# Side-chain preferences of a minibinder against a DUF3224 protein

An arginine, flanked by an isoleucine and a phenylalanine on one face of a β-strand, was the most distinctive residue of the site on the target, a DUF3224 domain-containing protein from Microbacteriaceae. All structures and binding outcomes described here were predicted by computation, and none was measured.

Target sequence: MWDANGRTPDFETGTPLAGYFIRRVFEELADAPEAEGVILGTSQVLMVSAFDAESGSGTYVAIDSFEGEIGGRQGSISFWHTSTADHGAFLAAEAQLKVVPGSGTGQLAGARGWGRILNRGEAEVLELTLEFADEQDAEDAEVDIAIGKLEPPHG

Starting minibinder sequence: MIRNAIARGMIREVEVEPVAGDVDEEERLEAFADAYVALFGGSEDEDESDEAYRRRKRRLLEALS

The 65-residue binder met the target with a long strand, two helices and their adjoining loops. Each of its mutants was made from, and compared with, the best design so far, termed the reference.

## The strand and its neighbouring helices

The first mutant carried histidine in place of Asn4, a loop residue grazing target Leu130 and Glu131, and leucine in place of Arg59, a second-helix residue grazing target Glu122. The pair was expected to make little difference and was set aside. His4 hydrogen-bonded to target Glu131 and Leu59 rested against Glu122, gains perhaps offset by two lost backbone bonds to target Asn119.

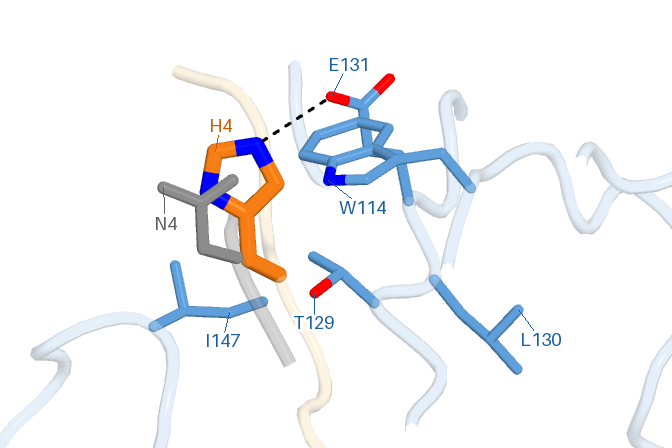
Histidine (orange) in place of Asn4 (gray), with target Thr129, Leu130 and Glu131 in blue. These views use one predicted model apiece and draw its polar contacts as dashes; the text goes by what most predictions agree on, which may be fewer bonds.

On the strand, isoleucine in place of Val14 accompanied proline in place of Val16. Val14 had contacted target Arg23 and Val25, and Val16 target Tyr20 and Ile22. The mutations were expected to hurt. No reliable pose emerged, so contacts could not explain why, although proline often disrupts strands.

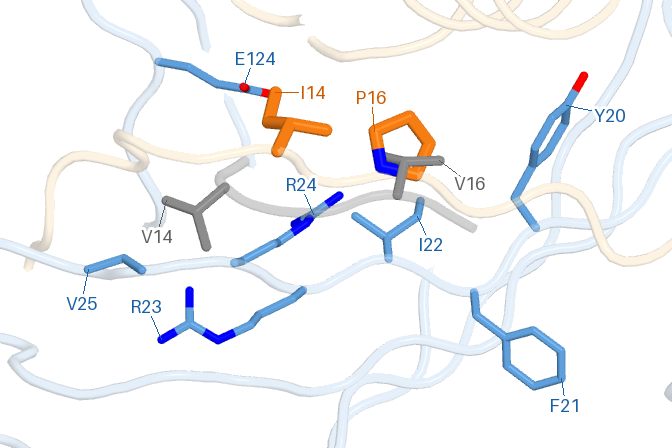
Isoleucine and proline in place of Val14 and Val16, with target Tyr20, Ile22, Arg23 and Val25.

Alanine in place of Arg28 shortened a first-helix residue that only brushed target Tyr20. This was expected to help greatly, and the mutant became the reference. Ala28 touched Tyr20 just as lightly, leaving the gain unexplained by contacts.

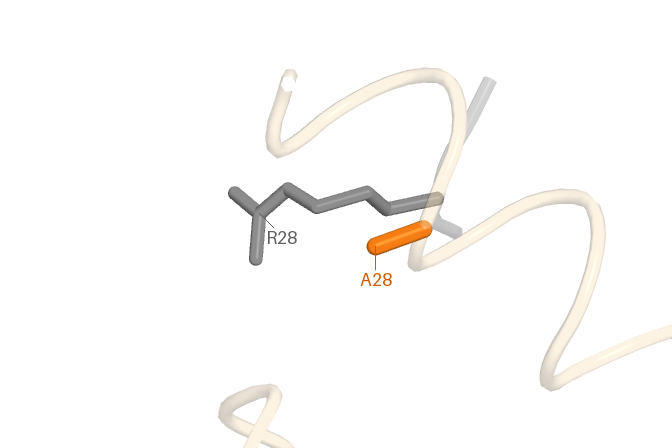
Alanine in place of Arg28, with no target residue near enough to draw.

The next mutant combined isoleucine in place of Ala7, on the strand against target Gly37 and Ile39, with aspartate in place of Ala20, a loop residue against target Trp2. Expected to help, both were carried forward. Ile7 additionally reached target Val38, Ile70 and Gly71, while Asp20 hydrogen-bonded to target Thr8. Fuller nonpolar packing was a plausible cause, but neither mutation was tested alone.

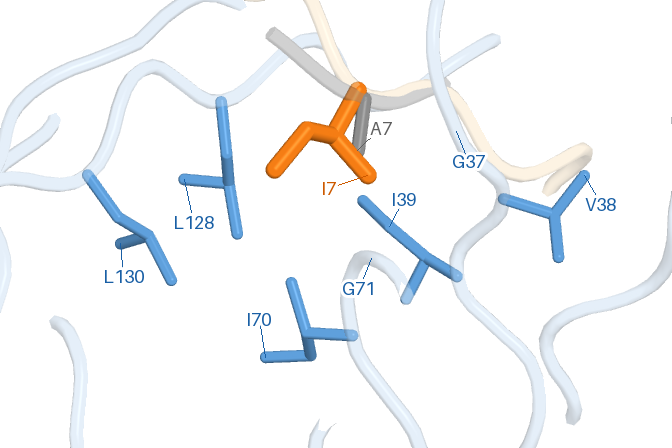
Isoleucine in place of Ala7, with target Gly37, Val38, Ile39, Ile70 and Gly71.

Proline in place of Arg3, a loop residue skimming target Leu130, came with lysine in place of Arg12, a strand residue salt-bridged to target Glu27. No real change was expected, and the reference stood. Pro3 made no lasting contact, while Lys12 kept the salt bridge, as suited an exchange that preserved charge.

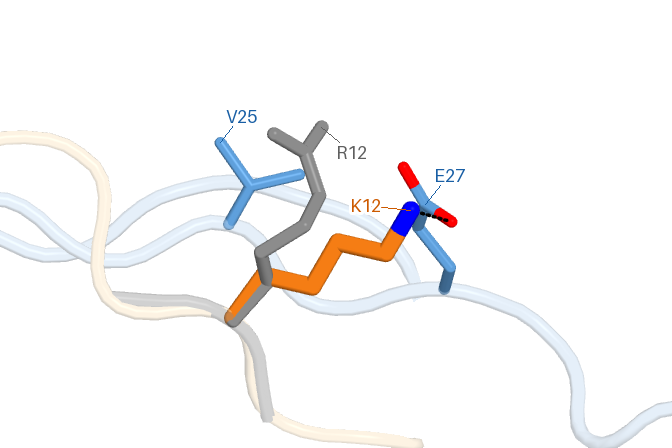
Lysine in place of Arg12, with target Val25 and Glu27.

Leucine in place of Ala28, at the edge of target Tyr20, was paired with glutamate in place of Gly42, whose loop backbone bonded to target Ile117 and Asn119. Together they were expected to hurt badly. Leu28 pressed on Tyr20 and Glu42 on target Phe90, while binder Val16 and Phe32 lost contacts. Crowding at position 28 or the loss of glycine's flexibility could have been responsible.

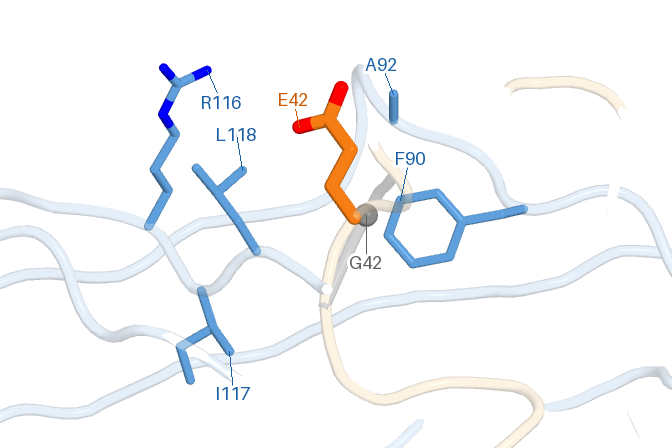
Glutamate in place of Gly42, with target Phe90, Ile117 and Leu118.

## The strand centre and the chain ends

Leucine in place of Arg8 and lysine in place of Met10 altered two strand residues. Arg8 had formed a salt bridge with target Glu127 near target Arg120, and Met10 had lain against target Glu27, Leu29 and Ala123. The pair was expected neither to help nor to hurt, and was not kept. Both positions retained their backbone bonds and most packing, and relief from repulsion by Arg120 may have balanced the lost bridge.

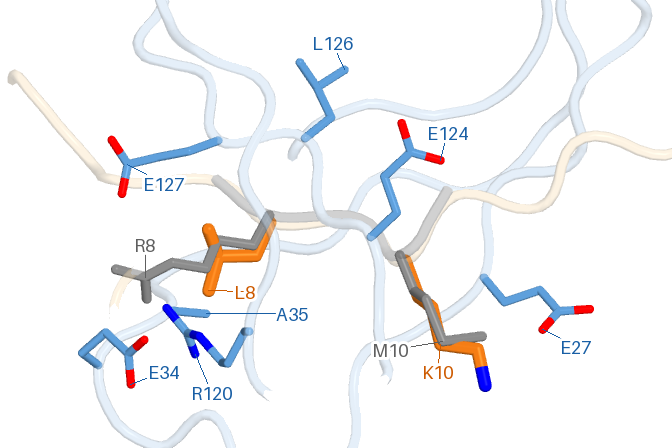
Leucine and lysine in place of Arg8 and Met10, with target Glu27, Arg120 and Glu127.

Leucine in place of Arg8 recurred with proline in place of Ile11, which had nestled among target Arg24, Phe26, Ile117 and Glu124 to Leu126. Predicted binding was about the same, so the reference remained. Leu8 again lay on target Val125 and Glu127. Pro11 lost the backbone bond to Glu124 but retained much of the packing, which perhaps sufficed.

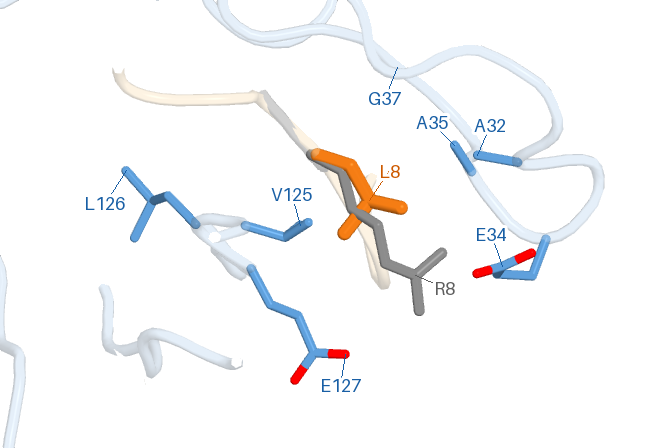
Leucine in place of Arg8, with target Glu34, Ala35, Val125 and Glu127.

Another mutant had phenylalanine in place of Met1, which brushed target Phe132 and Glu135, and proline in place of Arg59, which in this reference contacted target Glu122 and salt-bridged Glu124. It was expected to hurt severely. Phe1 scarcely reached the target, Pro59 had no stable partner, and binder Arg56 lost its own bridge to Glu124. Since leucine had been tolerated at position 59, helix distortion by proline seemed a likely, though unisolated, cause.

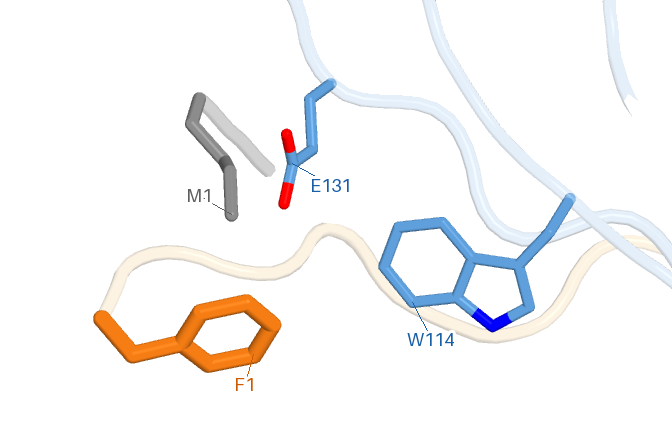
Phenylalanine in place of Met1, with the old binder overlaid on the new pose, beside target Trp114 and Glu131.

Valine in place of Glu13, the strand's salt-bridge partner for target Arg24, was combined with lysine in place of Tyr53, a second-helix residue without a regular target contact. The combination was expected to help and became the reference. Val13 touched the target only lightly, Lys53 hydrogen-bonded to the backbone of target Gly88, and binder Tyr36 gained a bond to Arg24. The new bonds or valine's preference for strands may have contributed, but their shares could not be separated.

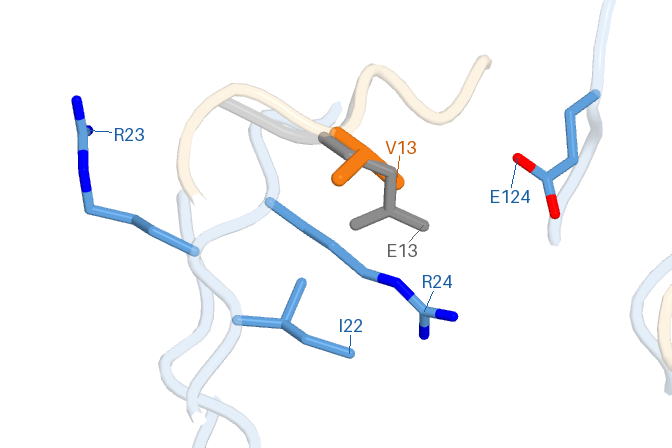
Valine in place of Glu13, with target Ile22, Arg23, Arg24 and Glu124.

Tryptophan in place of Glu15 replaced a strand residue salt-bridged to target Arg23. The expected effect was negligible, and glutamate stayed. Trp15 spread across target Phe21, Ile22 and Arg23 with its backbone bond intact, apparently trading charge pairing for packing.

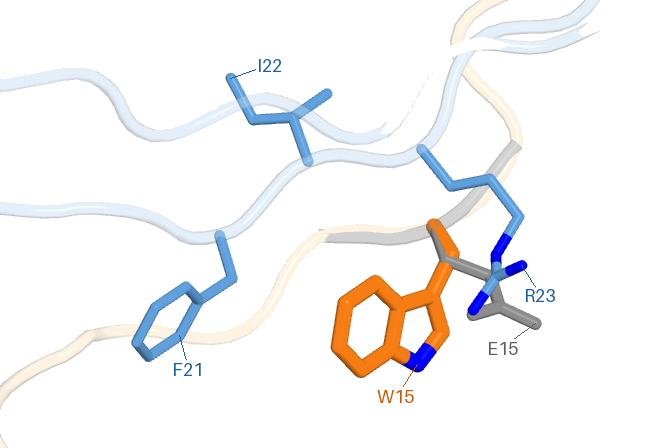
Tryptophan in place of Glu15, with target Phe21, Ile22 and Arg23.

Methionine in place of Gly9 added a side chain where the strand backbone bonded to target Leu126. Binding was expected to stay level, and the mutation was not adopted. Met9 reached target Phe26, Leu40 and Ile70, but binder Ile7 lost packing, suggesting that the two competed for space.

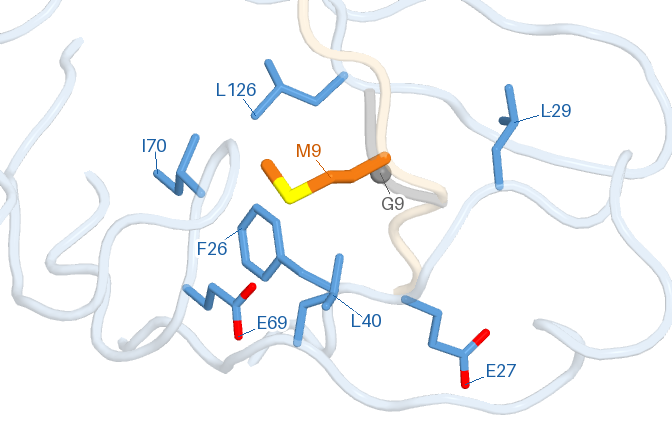
Methionine in place of Gly9, with target Phe26, Leu40, Ile70 and Leu126.

Leucine in place of Ala5 enlarged a loop residue in glancing contact with target Glu36, Leu128 and Thr129. This was expected to be neutral and left the reference unchanged. Leu5 also hardly met the target, so its bulk probably went unused.

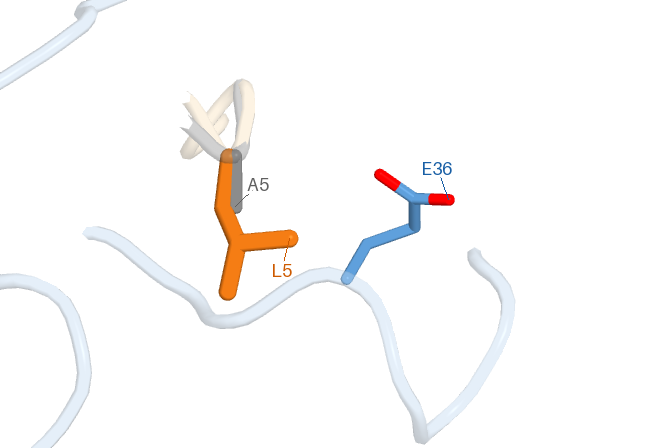
Leucine in place of Ala5, with target Glu36.

## The packed positions and their polar borders

Phenylalanine in place of Met10, beside target Glu27, Leu29 and Ala123, came with histidine in place of Leu39, a first-helix residue seated against target Phe51, Thr59, Tyr60, Thr84 and Ala85. These mutations were expected to hurt. Phe10 broadened its contacts, whereas His39 gained a bond to the backbone of target Ser83 but left Phe51. A polar ring may have suited this aromatic pocket poorly, although a cost from Phe10 could not be excluded.

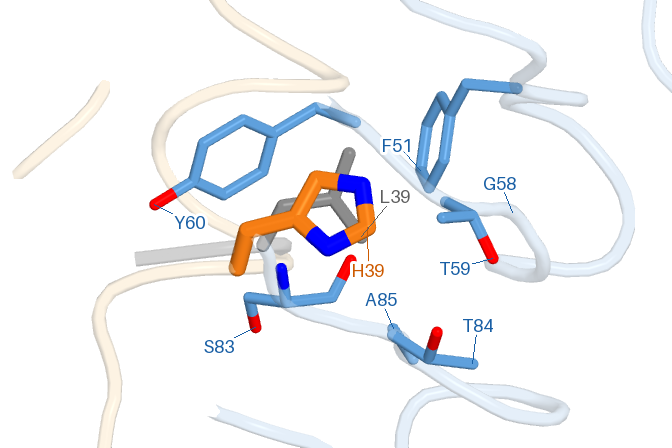
Histidine in place of Leu39, with target Phe51, Tyr60 and Ser83.

Glutamine in place of Arg12 removed the charge paired with target Glu27. Little change was expected, and arginine was retained. Gln12 kept only the backbone bond to target Val25, implying that the salt bridge contributed little.

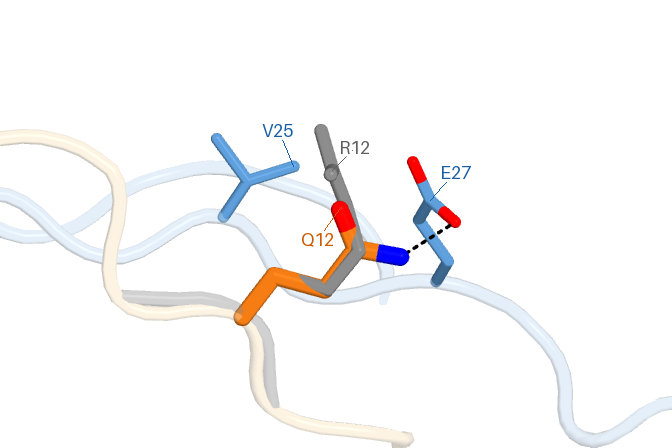
Glutamine in place of Arg12, with target Val25 and Glu27.

Lysine in place of Ile11 put a charge among target Arg24, Phe26, Ile117 and Glu124 to Leu126. The mutation was expected to hurt. Lys11 formed a salt bridge with Glu124 but lay near the positive Arg24 and lost packing against Val125 and Leu126. Given the tolerance of proline here, charge in a largely nonpolar setting was the likely difficulty.

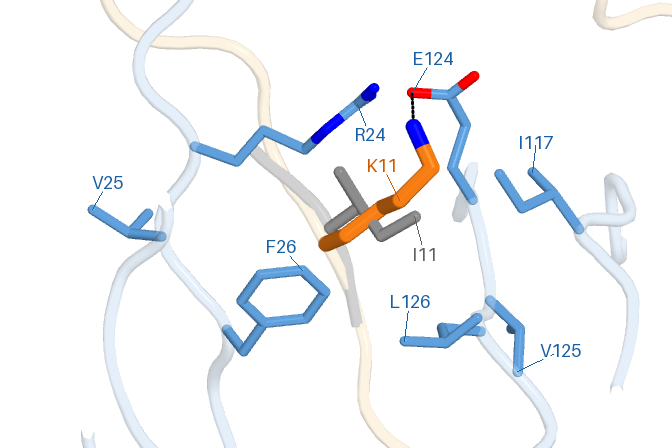
Lysine in place of Ile11, with target Arg24, Phe26, Ile117 and Glu124.

## The loops

Methionine in place of Asp20 was joined by tryptophan in place of Glu44. Asp20 had rested on target Met1 and Trp2, while Glu44 had touched target Leu118 and salt-bridged Arg120. The exchange was expected to hurt. Met20 shifted to target Leu17, Ala18 and Gly19, and Trp44 lay on target Phe90, Ala92 and Leu118. The new packing apparently failed to repay the lost contacts, though either mutation could have dominated.

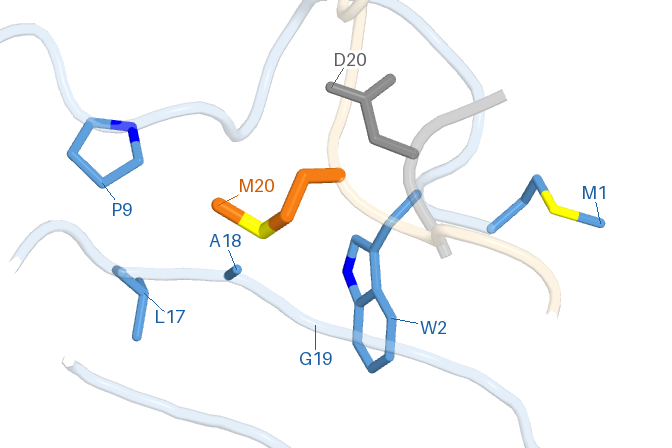
Methionine in place of Asp20, with target Met1, Trp2, Leu17, Ala18 and Gly19.

Tyrosine in place of Ala5, which grazed target Glu36, Leu128 and Thr129, accompanied histidine in place of Ile6, which lay on target Glu127. Neither help nor harm was expected, and the pair was not kept. Tyr5 hydrogen-bonded to target Leu130 and Glu135, and His6 to target Glu36 and Thr129. Binder Arg8 meanwhile lost its backbone bonds to target Gly37 and Ile39, possibly cancelling these gains.

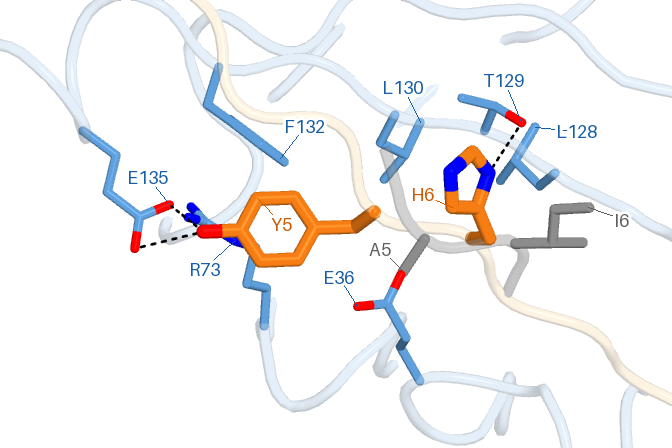
Tyrosine and histidine in place of Ala5 and Ile6, with target Glu36, Thr129, Leu130, Phe132 and Glu135.

## The interface as a whole

The best design carried Ile7, Val13, Asp20, Ala28 and Lys53. It was predicted to bind far better than the start, with a confidently modelled interface.

Its sequence was: MIRNAIIRGMIRVVEVEPVDGDVDEEEALEAFADAYVALFGGSEDEDESDEAKRRRKRRLLEALS

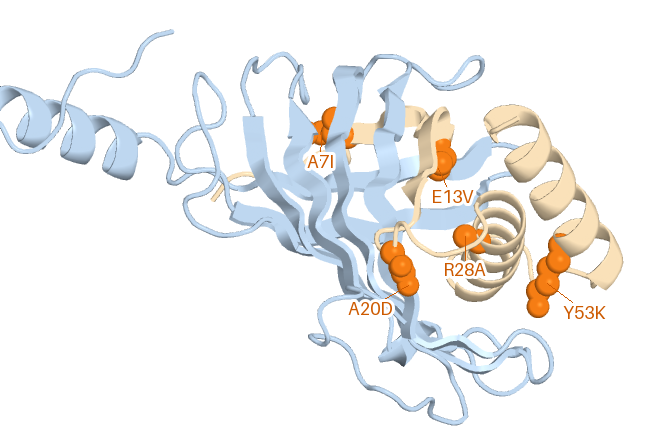
The final complex, with the target pale blue, the binder pale orange and side chains that differ from the start as orange spheres.

The predictions favoured a binder strand, from residue 7 to 17, paired through its backbone with the target's strands. Nonpolar side chains suited positions 7 and 11, and valine suited 13, although Ile7 and Val13 were assessed only alongside Asp20 and Lys53, respectively. Salt bridges from positions 8, 12 and 15 each appeared dispensable. Beyond the strand, binder Phe32, Leu39 and Phe40 covered the target's Tyr20, Phe51 and Tyr60, though neither phenylalanine was varied.

The clearest preference was for alanine over arginine at binder position 28, despite its slight contact. The predictions also favoured keeping Gly42 and the acidic residues at 20 and 44, on evidence from paired mutations. They disfavoured lysine at 11 and, less certainly because each had a partner mutation, leucine at 28, histidine at 39 and proline at 16 or 59.